Scientist: The target is an antibiotic biosynthesis monooxygenase from Novosphingobium, possibly just one domain of it: MHPVFVTLELHFAPGTMETFLTQLPGILEETRRTDGFVAISAHRHHEDADRLILSEQWHSALAYQTYLQSRIVSGLFTDLSKLLVAEPRIDIWQPAHLTVTAPVD

The starting binder is a nanobody, numbered sequentially rather than by an antibody scheme: QVQLVESGGGLVQAGASLRLSCAASGSFLPGAIAVMGWYRQAPGKQRELVAAILLDDGETNYADSVKGRFTISRDRAKNMVYLQMNSLKPEDTAVYYCNFVQTRGRFISSSWGQGTQVTVSS

Here is the predicted structure of the unmutated complex.
Amino acid sequence: MHPVFVTLELHFAPGTMETFLTQLPGILEETRRTDGFVAISAHRHHEDADRLILSEQWHSALAYQTYLQSRIVSGLFTDLSKLLVAEPRIDIWQPAHLTVTAPVD
Amino acid sequence: QVQLVESGGGLVQAGASLRLSCAASGSFLPGAIAVMGWYRQAPGKQRELVAAILLDDGETNYADSVKGRFTISRDRAKNMVYLQMNSLKPEDTAVYYCNFVQTRGRFISSSWGQGTQVTVSS
């Protein structure tokens, strides 16, 4: 079992990101209960108001890919694609085993 | 695109075993993360995951309803995936579909076979 970090980059059509963000908490209730899920966070692009990144941690690439396939089968991924101007970009990363944090006061 | 051909379905009695095979061919994306798996669909129900295997390292995942009875395996040299189904029950009756998913960056591809019928009589 090899933990992975996943980035999902989304580029929304004007005005559609808020539609997605309104739905996202409900979508993530199912995601958080999926075998192998660890964590997810969302970040808006600092300058481009229509760009969003989801940063995800999963216990394995298989767990993530199985989850992704379930969302394709359910039609959720197709529904998401209707809000975008480009196809989603998914990258799956393995640990490089280096973490550095600011000093503790 | 990847094409998938299933075989091995049939009619069996409860408690019997069956082995499904799936052959994959076509254009594989170098460097992509690829998963093969089996889904099933009974009449009037949604298609559900049965088992999946990560082709690179052989990690497997199973639906709770088949754990301990079904085993997925792969032959990387032949691009084959197998589902060994033991202790079959009438509720395992369904059309079984082979699935291939590959992802690399913006390229996301999901392919399905035509399906093979498994019928388990009581």

Where does it sit?

Colleague: Mainly on the target's helical stretch from Ala61 to Val73 and its strand from Pro88 to Ile92. All structures and binding effects here are computed, not measured. Each mutant is built from the working design, the best so far, and compared with it. Changes are always in the binder, and the residues they touch are the target's.

Scientist: In CDR3, Asn99 hydrogen-bonds to Gln69, Thr103 to Gln65, and Gly105 pairs backbones with Ile90. Does Asn99Ser/Thr103Ile/Gly105Tyr make the binder less sticky?

Colleague: Yes, less sticky in the prediction, with no reliable pose. Disturbing these hydrogen-bonding positions together may cost too much.

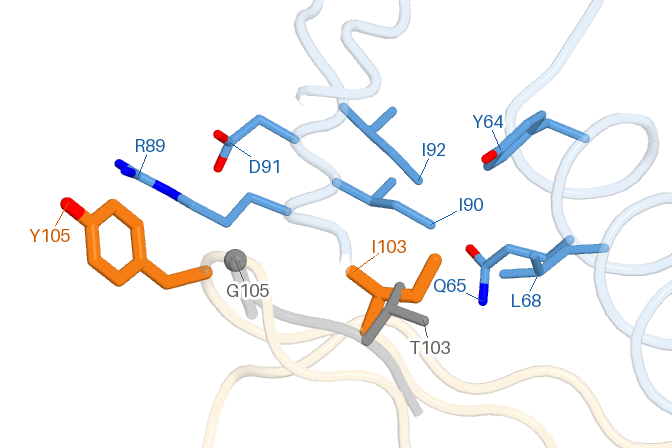
Thr103Ile and Gly105Tyr near Gln65 and Ile90, with old side chains gray, new ones orange and target residues blue. Each close-up shows one of several predicted models, with close polar atoms joined by dashes; only those that persist from model to model count as bonds in the text.

Scientist: Does Thr103Asn alone, at that Gln65 contact, make a weaker binder?

Colleague: No, a stronger one is predicted, and it becomes the working design. Asparagine keeps the hydrogen bond, perhaps with better geometry from its longer reach.

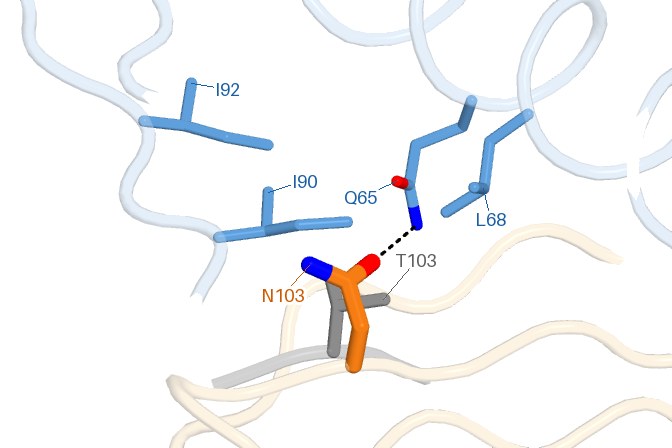
Thr103Asn beside Gln65, Leu68 and Ile90.

Scientist: Ile53 in CDR2 grazes Leu62, Asn99 rests on Gln69, and CDR3's Ser110 hydrogen-bonds to Gln69 and touches Ile72. Does Ile53Tyr/Asn99Phe/Ser110Arg tighten or loosen the modelled complex?

Colleague: It loosens it. Arg110 lacks the hydrogen bond, and packing elsewhere on Gln65, Gln69 and Ile90 disappears. The bulkier side chains may push the binder out of position.

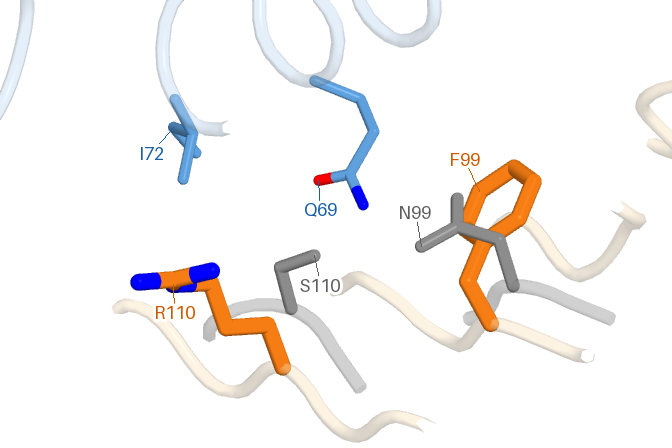
Ser110Arg and Asn99Phe beside Gln69 and Ile72.

Scientist: In CDR1, Ile33 touches Ile92 and bonds to Gln65 through its backbone, while Val35 lies against Leu62 and Gln65. Is Ile33Leu/Val35Pro/Gly105Ile, which also alters the Ile90 pairing position, less sticky?

Colleague: Yes, far less by prediction, and no convincing pose emerges. Proline or branched isoleucine could distort the loops, but the effects can't be separated.

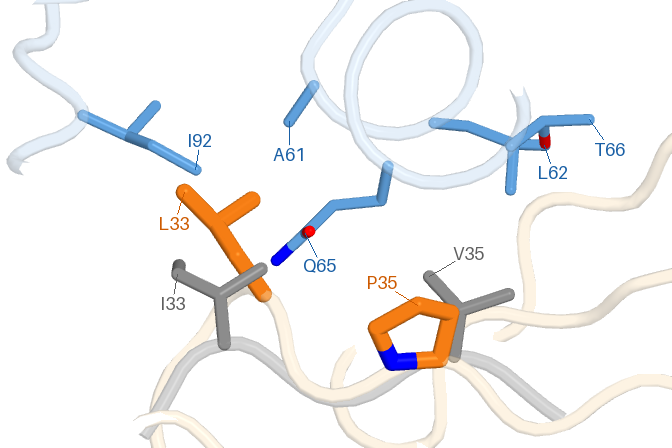
Ile33Leu and Val35Pro near Leu62, Gln65 and Ile92.

Scientist: In CDR3, Val101 touches Gln69, and Arg106 bonds to Glu87's backbone while lying against the like-charged Arg89. Does Ile33Leu/Val101Leu/Arg106Tyr weaken binding?

Colleague: No, predicted binding strengthens, and all three carry forward. Leu33 adds Ala61, Leu101 reaches Gln65 and Leu68 too, and Tyr106 lies on Glu87 and Arg89. Broader packing on the helix is a plausible reason.

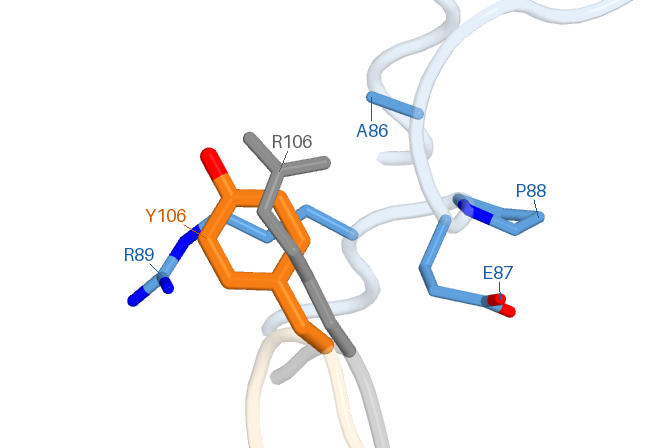
Arg106Tyr beside Glu87 and Arg89.

Scientist: CDR2's Ala52 skims Leu62 and Thr66, Leu54 sits on Leu62, and CDR3's Ile108 contacts Phe77 and Ile90. What does Ala52Ile/Leu54Lys/Ile108Val do to the modelled complex?

Colleague: It loosens it greatly. Ile52 packs more closely and Lys54 still meets Leu62, but Val108 makes only glancing contacts. The binder's Val35 and Asn61 leave Leu62, and its Glu59 loses a hydrogen bond to Ser60. Bulk or charge may disrupt that patch.

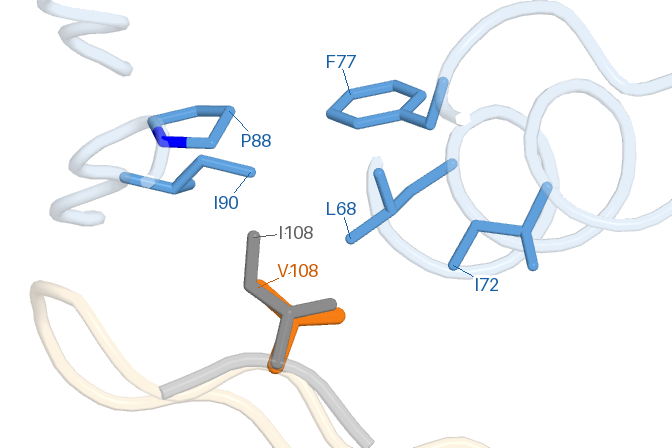
Ile108Val near Ile72, Phe77 and Ile90.

Scientist: Asn103 bonds to Gln65, Ile108 covers Phe77 and Ile90, and Ser110 bonds to Gln69. Is Asn103Pro/Ile108Pro/Ser110Arg less sticky?

Colleague: Yes, much less in the model, which finds no dependable pose. The prolines may bend CDR3 out of shape.

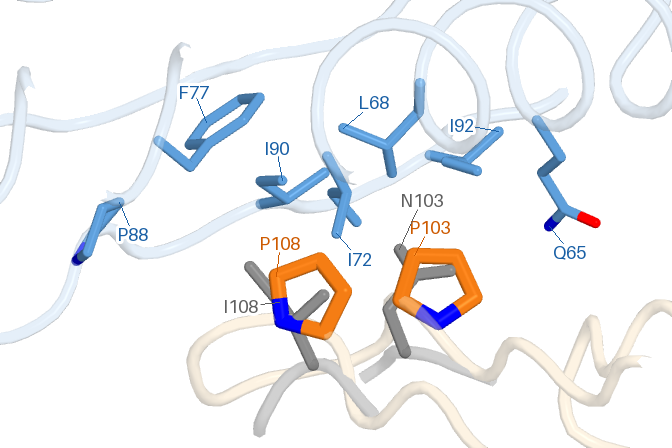
Ile108Pro and Asn103Pro near Gln65, Phe77 and Ile90.

Scientist: Leu101 spans Gln65, Leu68 and Gln69, Tyr106 covers Glu87 and Arg89, and Ser110 still bonds to Gln69. Does Leu101Val/Tyr106Thr/Ser110Asp make a weaker binder?

Colleague: Yes, a far weaker one is predicted. Val101 keeps only Gln69, Thr106 only Arg89, and Asp110 hardly reaches the target. Lost packing probably contributes.

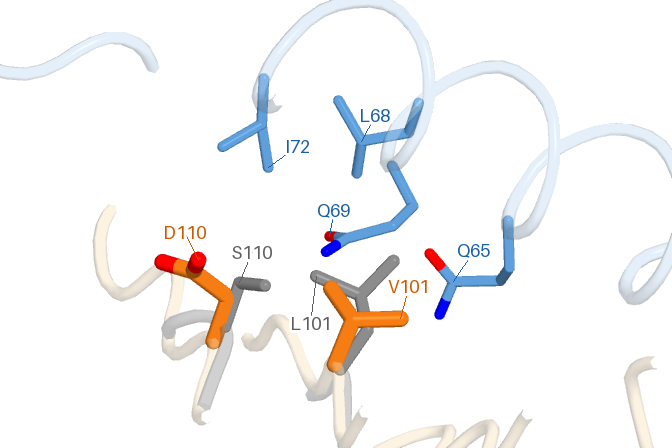
Leu101Val and Ser110Asp near Gln65, Leu68, Gln69 and Ile72.

Scientist: CDR1's Ala34 has no lasting contact. Does Ala34Gln/Ser110Asp, again changing that partner of Gln69, tighten or loosen the modelled complex?

Colleague: It tightens it, and both changes stay. Gln34 has no lasting contact either, but Asp110 now bonds to Gln69 and touches Ile72, and Leu101 gains a backbone hydrogen bond to Gln65. Aspartate can accept a bond from glutamine's amide, apparently when its neighbours position it well, though Gln34 could help indirectly.

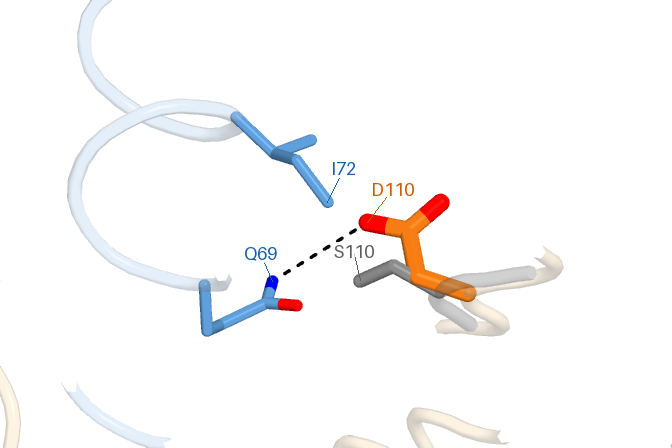
Ser110Asp beside Gln69 and Ile72.

Scientist: Leu33 packs against Ala61, Gln65 and Ile92. Is Leu33Ser less sticky?

Colleague: No, about equally sticky in the prediction, so leucine stays. Serine keeps the backbone bond to Gln65 and adds a side-chain one, perhaps offsetting its lost packing and the loss of Leu101's backbone bond.

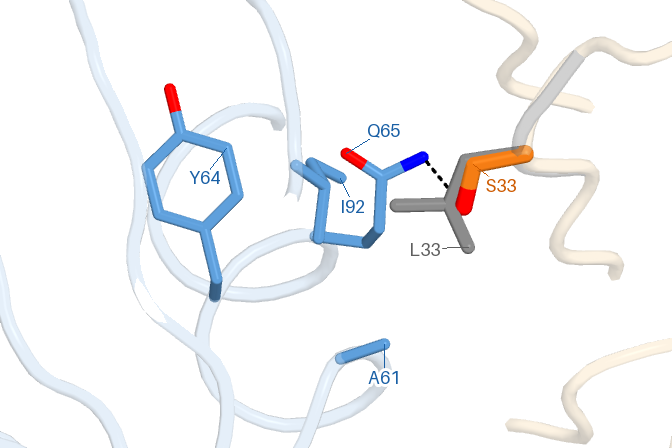
Leu33Ser near Ala61, Gln65 and Ile92.

Scientist: Does Leu33Ile/Asn103Val, changing that same leucine and the asparagine bonded to Gln65, weaken binding?

Colleague: No, predicted binding is about unchanged, and the working design stands. Ile33 gives up Ala61, while Val103 trades the hydrogen bond for packing on Gln65 and Ile90, which seems to compensate.

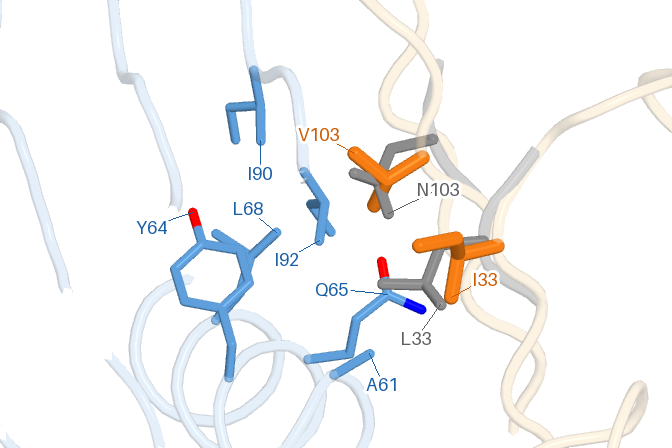
Leu33Ile and Asn103Val near Gln65, Ile90 and Ile92.

Scientist: Leu101 now also reaches Ile72, Asn103 bonds to Gln65, and Tyr106 covers Glu87 and Arg89. How does the modelled complex respond to Leu101Val/Asn103Ala/Tyr106Arg?

Colleague: It loosens sharply, leaving no trustworthy pose. Shortening both 101 and 103 probably strips too much contact from the helix.

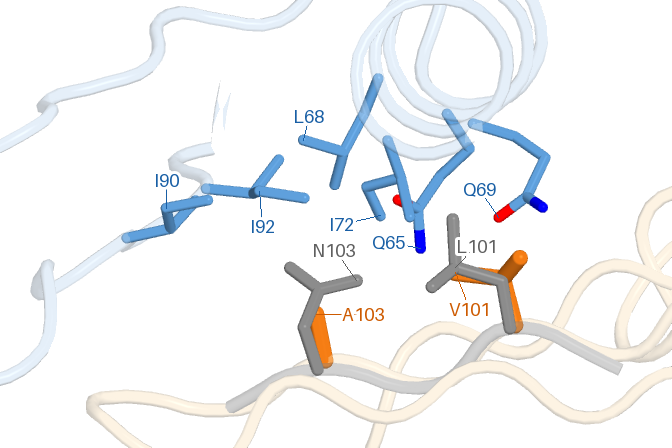
Leu101Val and Asn103Ala near Gln65, Leu68 and Gln69.

Scientist: CDR2's Ile53 and Thr60 only brush Leu62, and Gly105 pairs with Ile90. Is Ile53Met/Thr60Trp/Gly105Arg less sticky?

Colleague: No, predicted stickiness is similar, and none is kept. Met53 and Trp60 remain peripheral. Arg105 preserves the backbone pairing and rests on Arg89 despite their like charges, so the pairing doesn't require glycine.

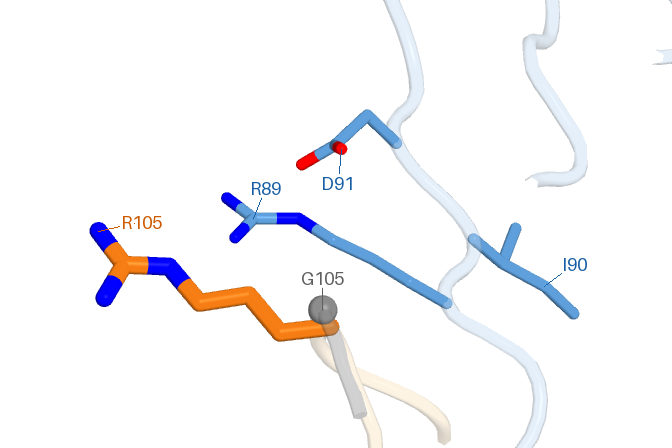
Gly105Arg beside Arg89, Ile90 and Asp91.

Scientist: CDR3's Arg104 grazes Ile90, while Leu101 lies along the helix. Does Leu101Gly/Arg104Trp make a weaker binder?

Colleague: Yes, much weaker by prediction. Gly101 scarcely meets Gln65 and Gln69, and Trp104 finds no stable partner. Leu33's backbone bond and packing on Glu87 and Phe77 also go, suggesting that the leucine steadies the wider interface.

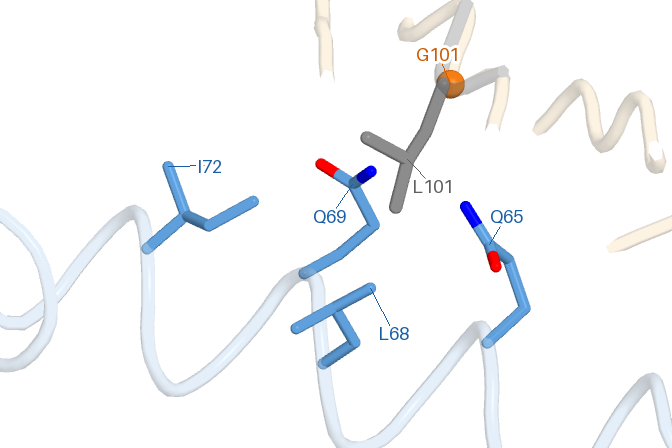
Leu101Gly near Gln65, Leu68, Gln69 and Ile72.

Scientist: And does Leu101Arg alone, against Gln65, Leu68, Gln69 and Ile72, tighten or loosen the modelled complex?

Colleague: It loosens it severely, with no credible pose. A long, charged side chain probably fits poorly beside the hydrophobic Leu68 and Ile72.

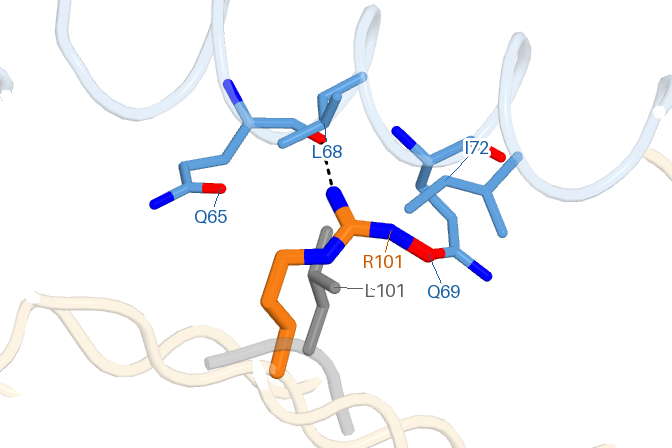
Leu101Arg near Gln65, Leu68, Gln69 and Ile72.

Scientist: Val35 touches Leu62 and Gln65, Tyr106 touches Glu87 and Arg89, and Ile108 touches Phe77 and Ile90. Is Val35Ala/Tyr106Ile/Ile108Val less sticky?

Colleague: No, it is predicted to be stickier and becomes the working design. Ala35 keeps only Gln65, Ile106 retains both partners, and Val108 makes just light contact. Meanwhile, the binder's Leu49 settles on Thr66, and its Ala52 and Leu54 on Leu62. Smaller side chains may allow closer seating, though no single change can be credited.

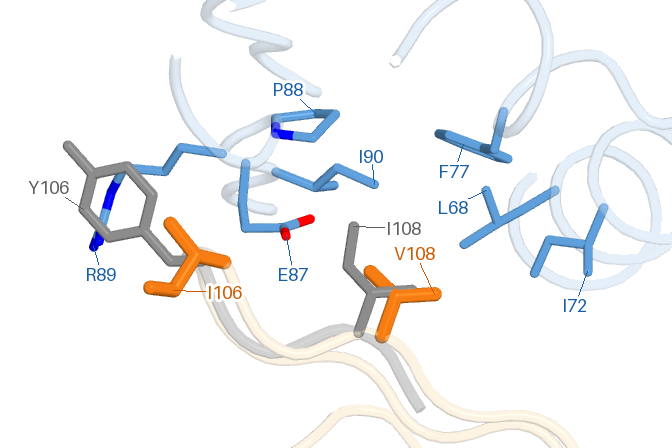
Tyr106Ile and Ile108Val near Phe77, Glu87, Arg89 and Ile90.

Scientist: Leu33 sits among Ala61, Gln65 and Ile92, and Asn99 hydrogen-bonds to Gln69. Does Leu33Phe/Asn99Lys weaken binding?

Colleague: Yes, predicted binding is far weaker, and the pose is unresolved. The ring may crowd its site, or lysine may be a poor partner for Gln69.

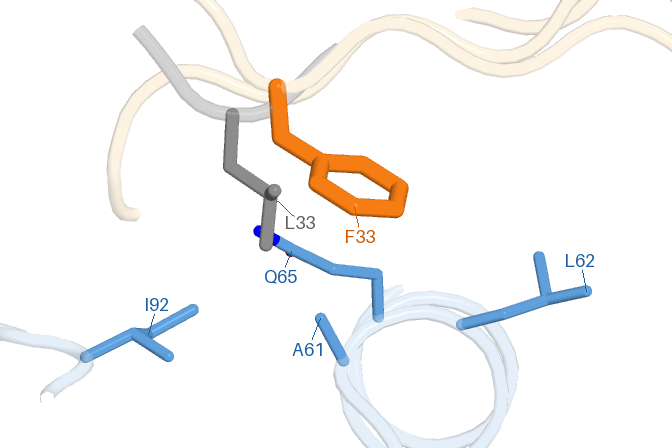
Leu33Phe near Ala61, Gln65 and Ile92.

Scientist: Ile106 rests on Glu87 and Arg89. Does Ile106Arg tighten or loosen the modelled complex?

Colleague: Neither; it is about unchanged, so isoleucine stays. Arginine regains the bond to Glu87's backbone, perhaps balancing repulsion from Arg89.

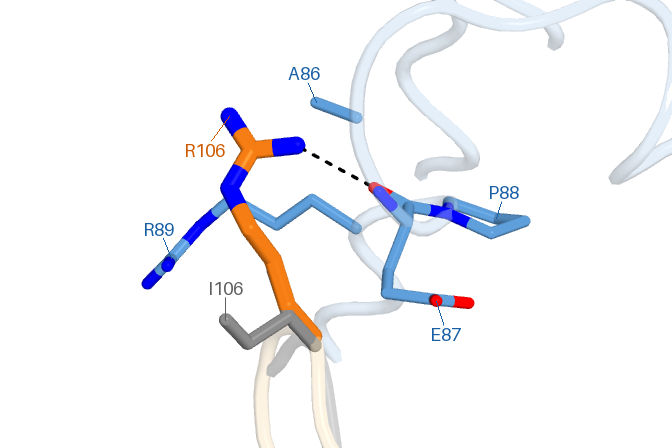
Ile106Arg beside Glu87 and Arg89.

Scientist: Which design is best overall?

Colleague: The one carrying Ile33Leu/Ala34Gln/Val35Ala/Val101Leu/Thr103Asn/Arg106Ile/Ile108Val/Ser110Asp. It is predicted to bind far better than the start, with a confidently modelled interface: QVQLVESGGGLVQAGASLRLSCAASGSFLPGALQAMGWYRQAPGKQRELVAAILLDDGETNYADSVKGRFTISRDRAKNMVYLQMNSLKPEDTAVYYCNFLQNRGIFVSDSWGQGTQVTVSS

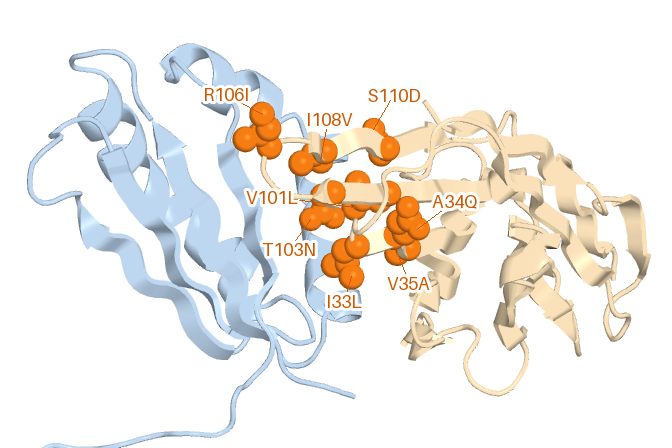
The whole final complex, with the target pale blue, the binder pale orange and side chains that differ from the start as orange spheres.

Scientist: So what does this target want from a binder?

Colleague: The predictions favor a close fit around the target's Gln65 and Gln69. Leucine at binder position 101 lies across both and Leu68, and every mutant replacing it fares much worse. Around it, they favor compact hydrogen-bonding residues: Asn99 and Asp110 for Gln69, and Asn103 for Gln65, although valine can serve at 103.

They also favor preserving the backbone bonds from binder position 33 to Gln65 and from 105 to Ile90, with the binder's Ala52, Leu54, Glu59 and Asn61 gathered on the target's Leu62. Position 33 accepts leucine, isoleucine or serine, and 106 accepts isoleucine, tyrosine or arginine.

The clearest thing to avoid is arginine at 101. Shrinking that residue, replacing Asn99, putting arginine at 110, adding bulk or charge at 52 and 54, and placing proline in the contact loops also look unfavorable, though that evidence comes from combined changes.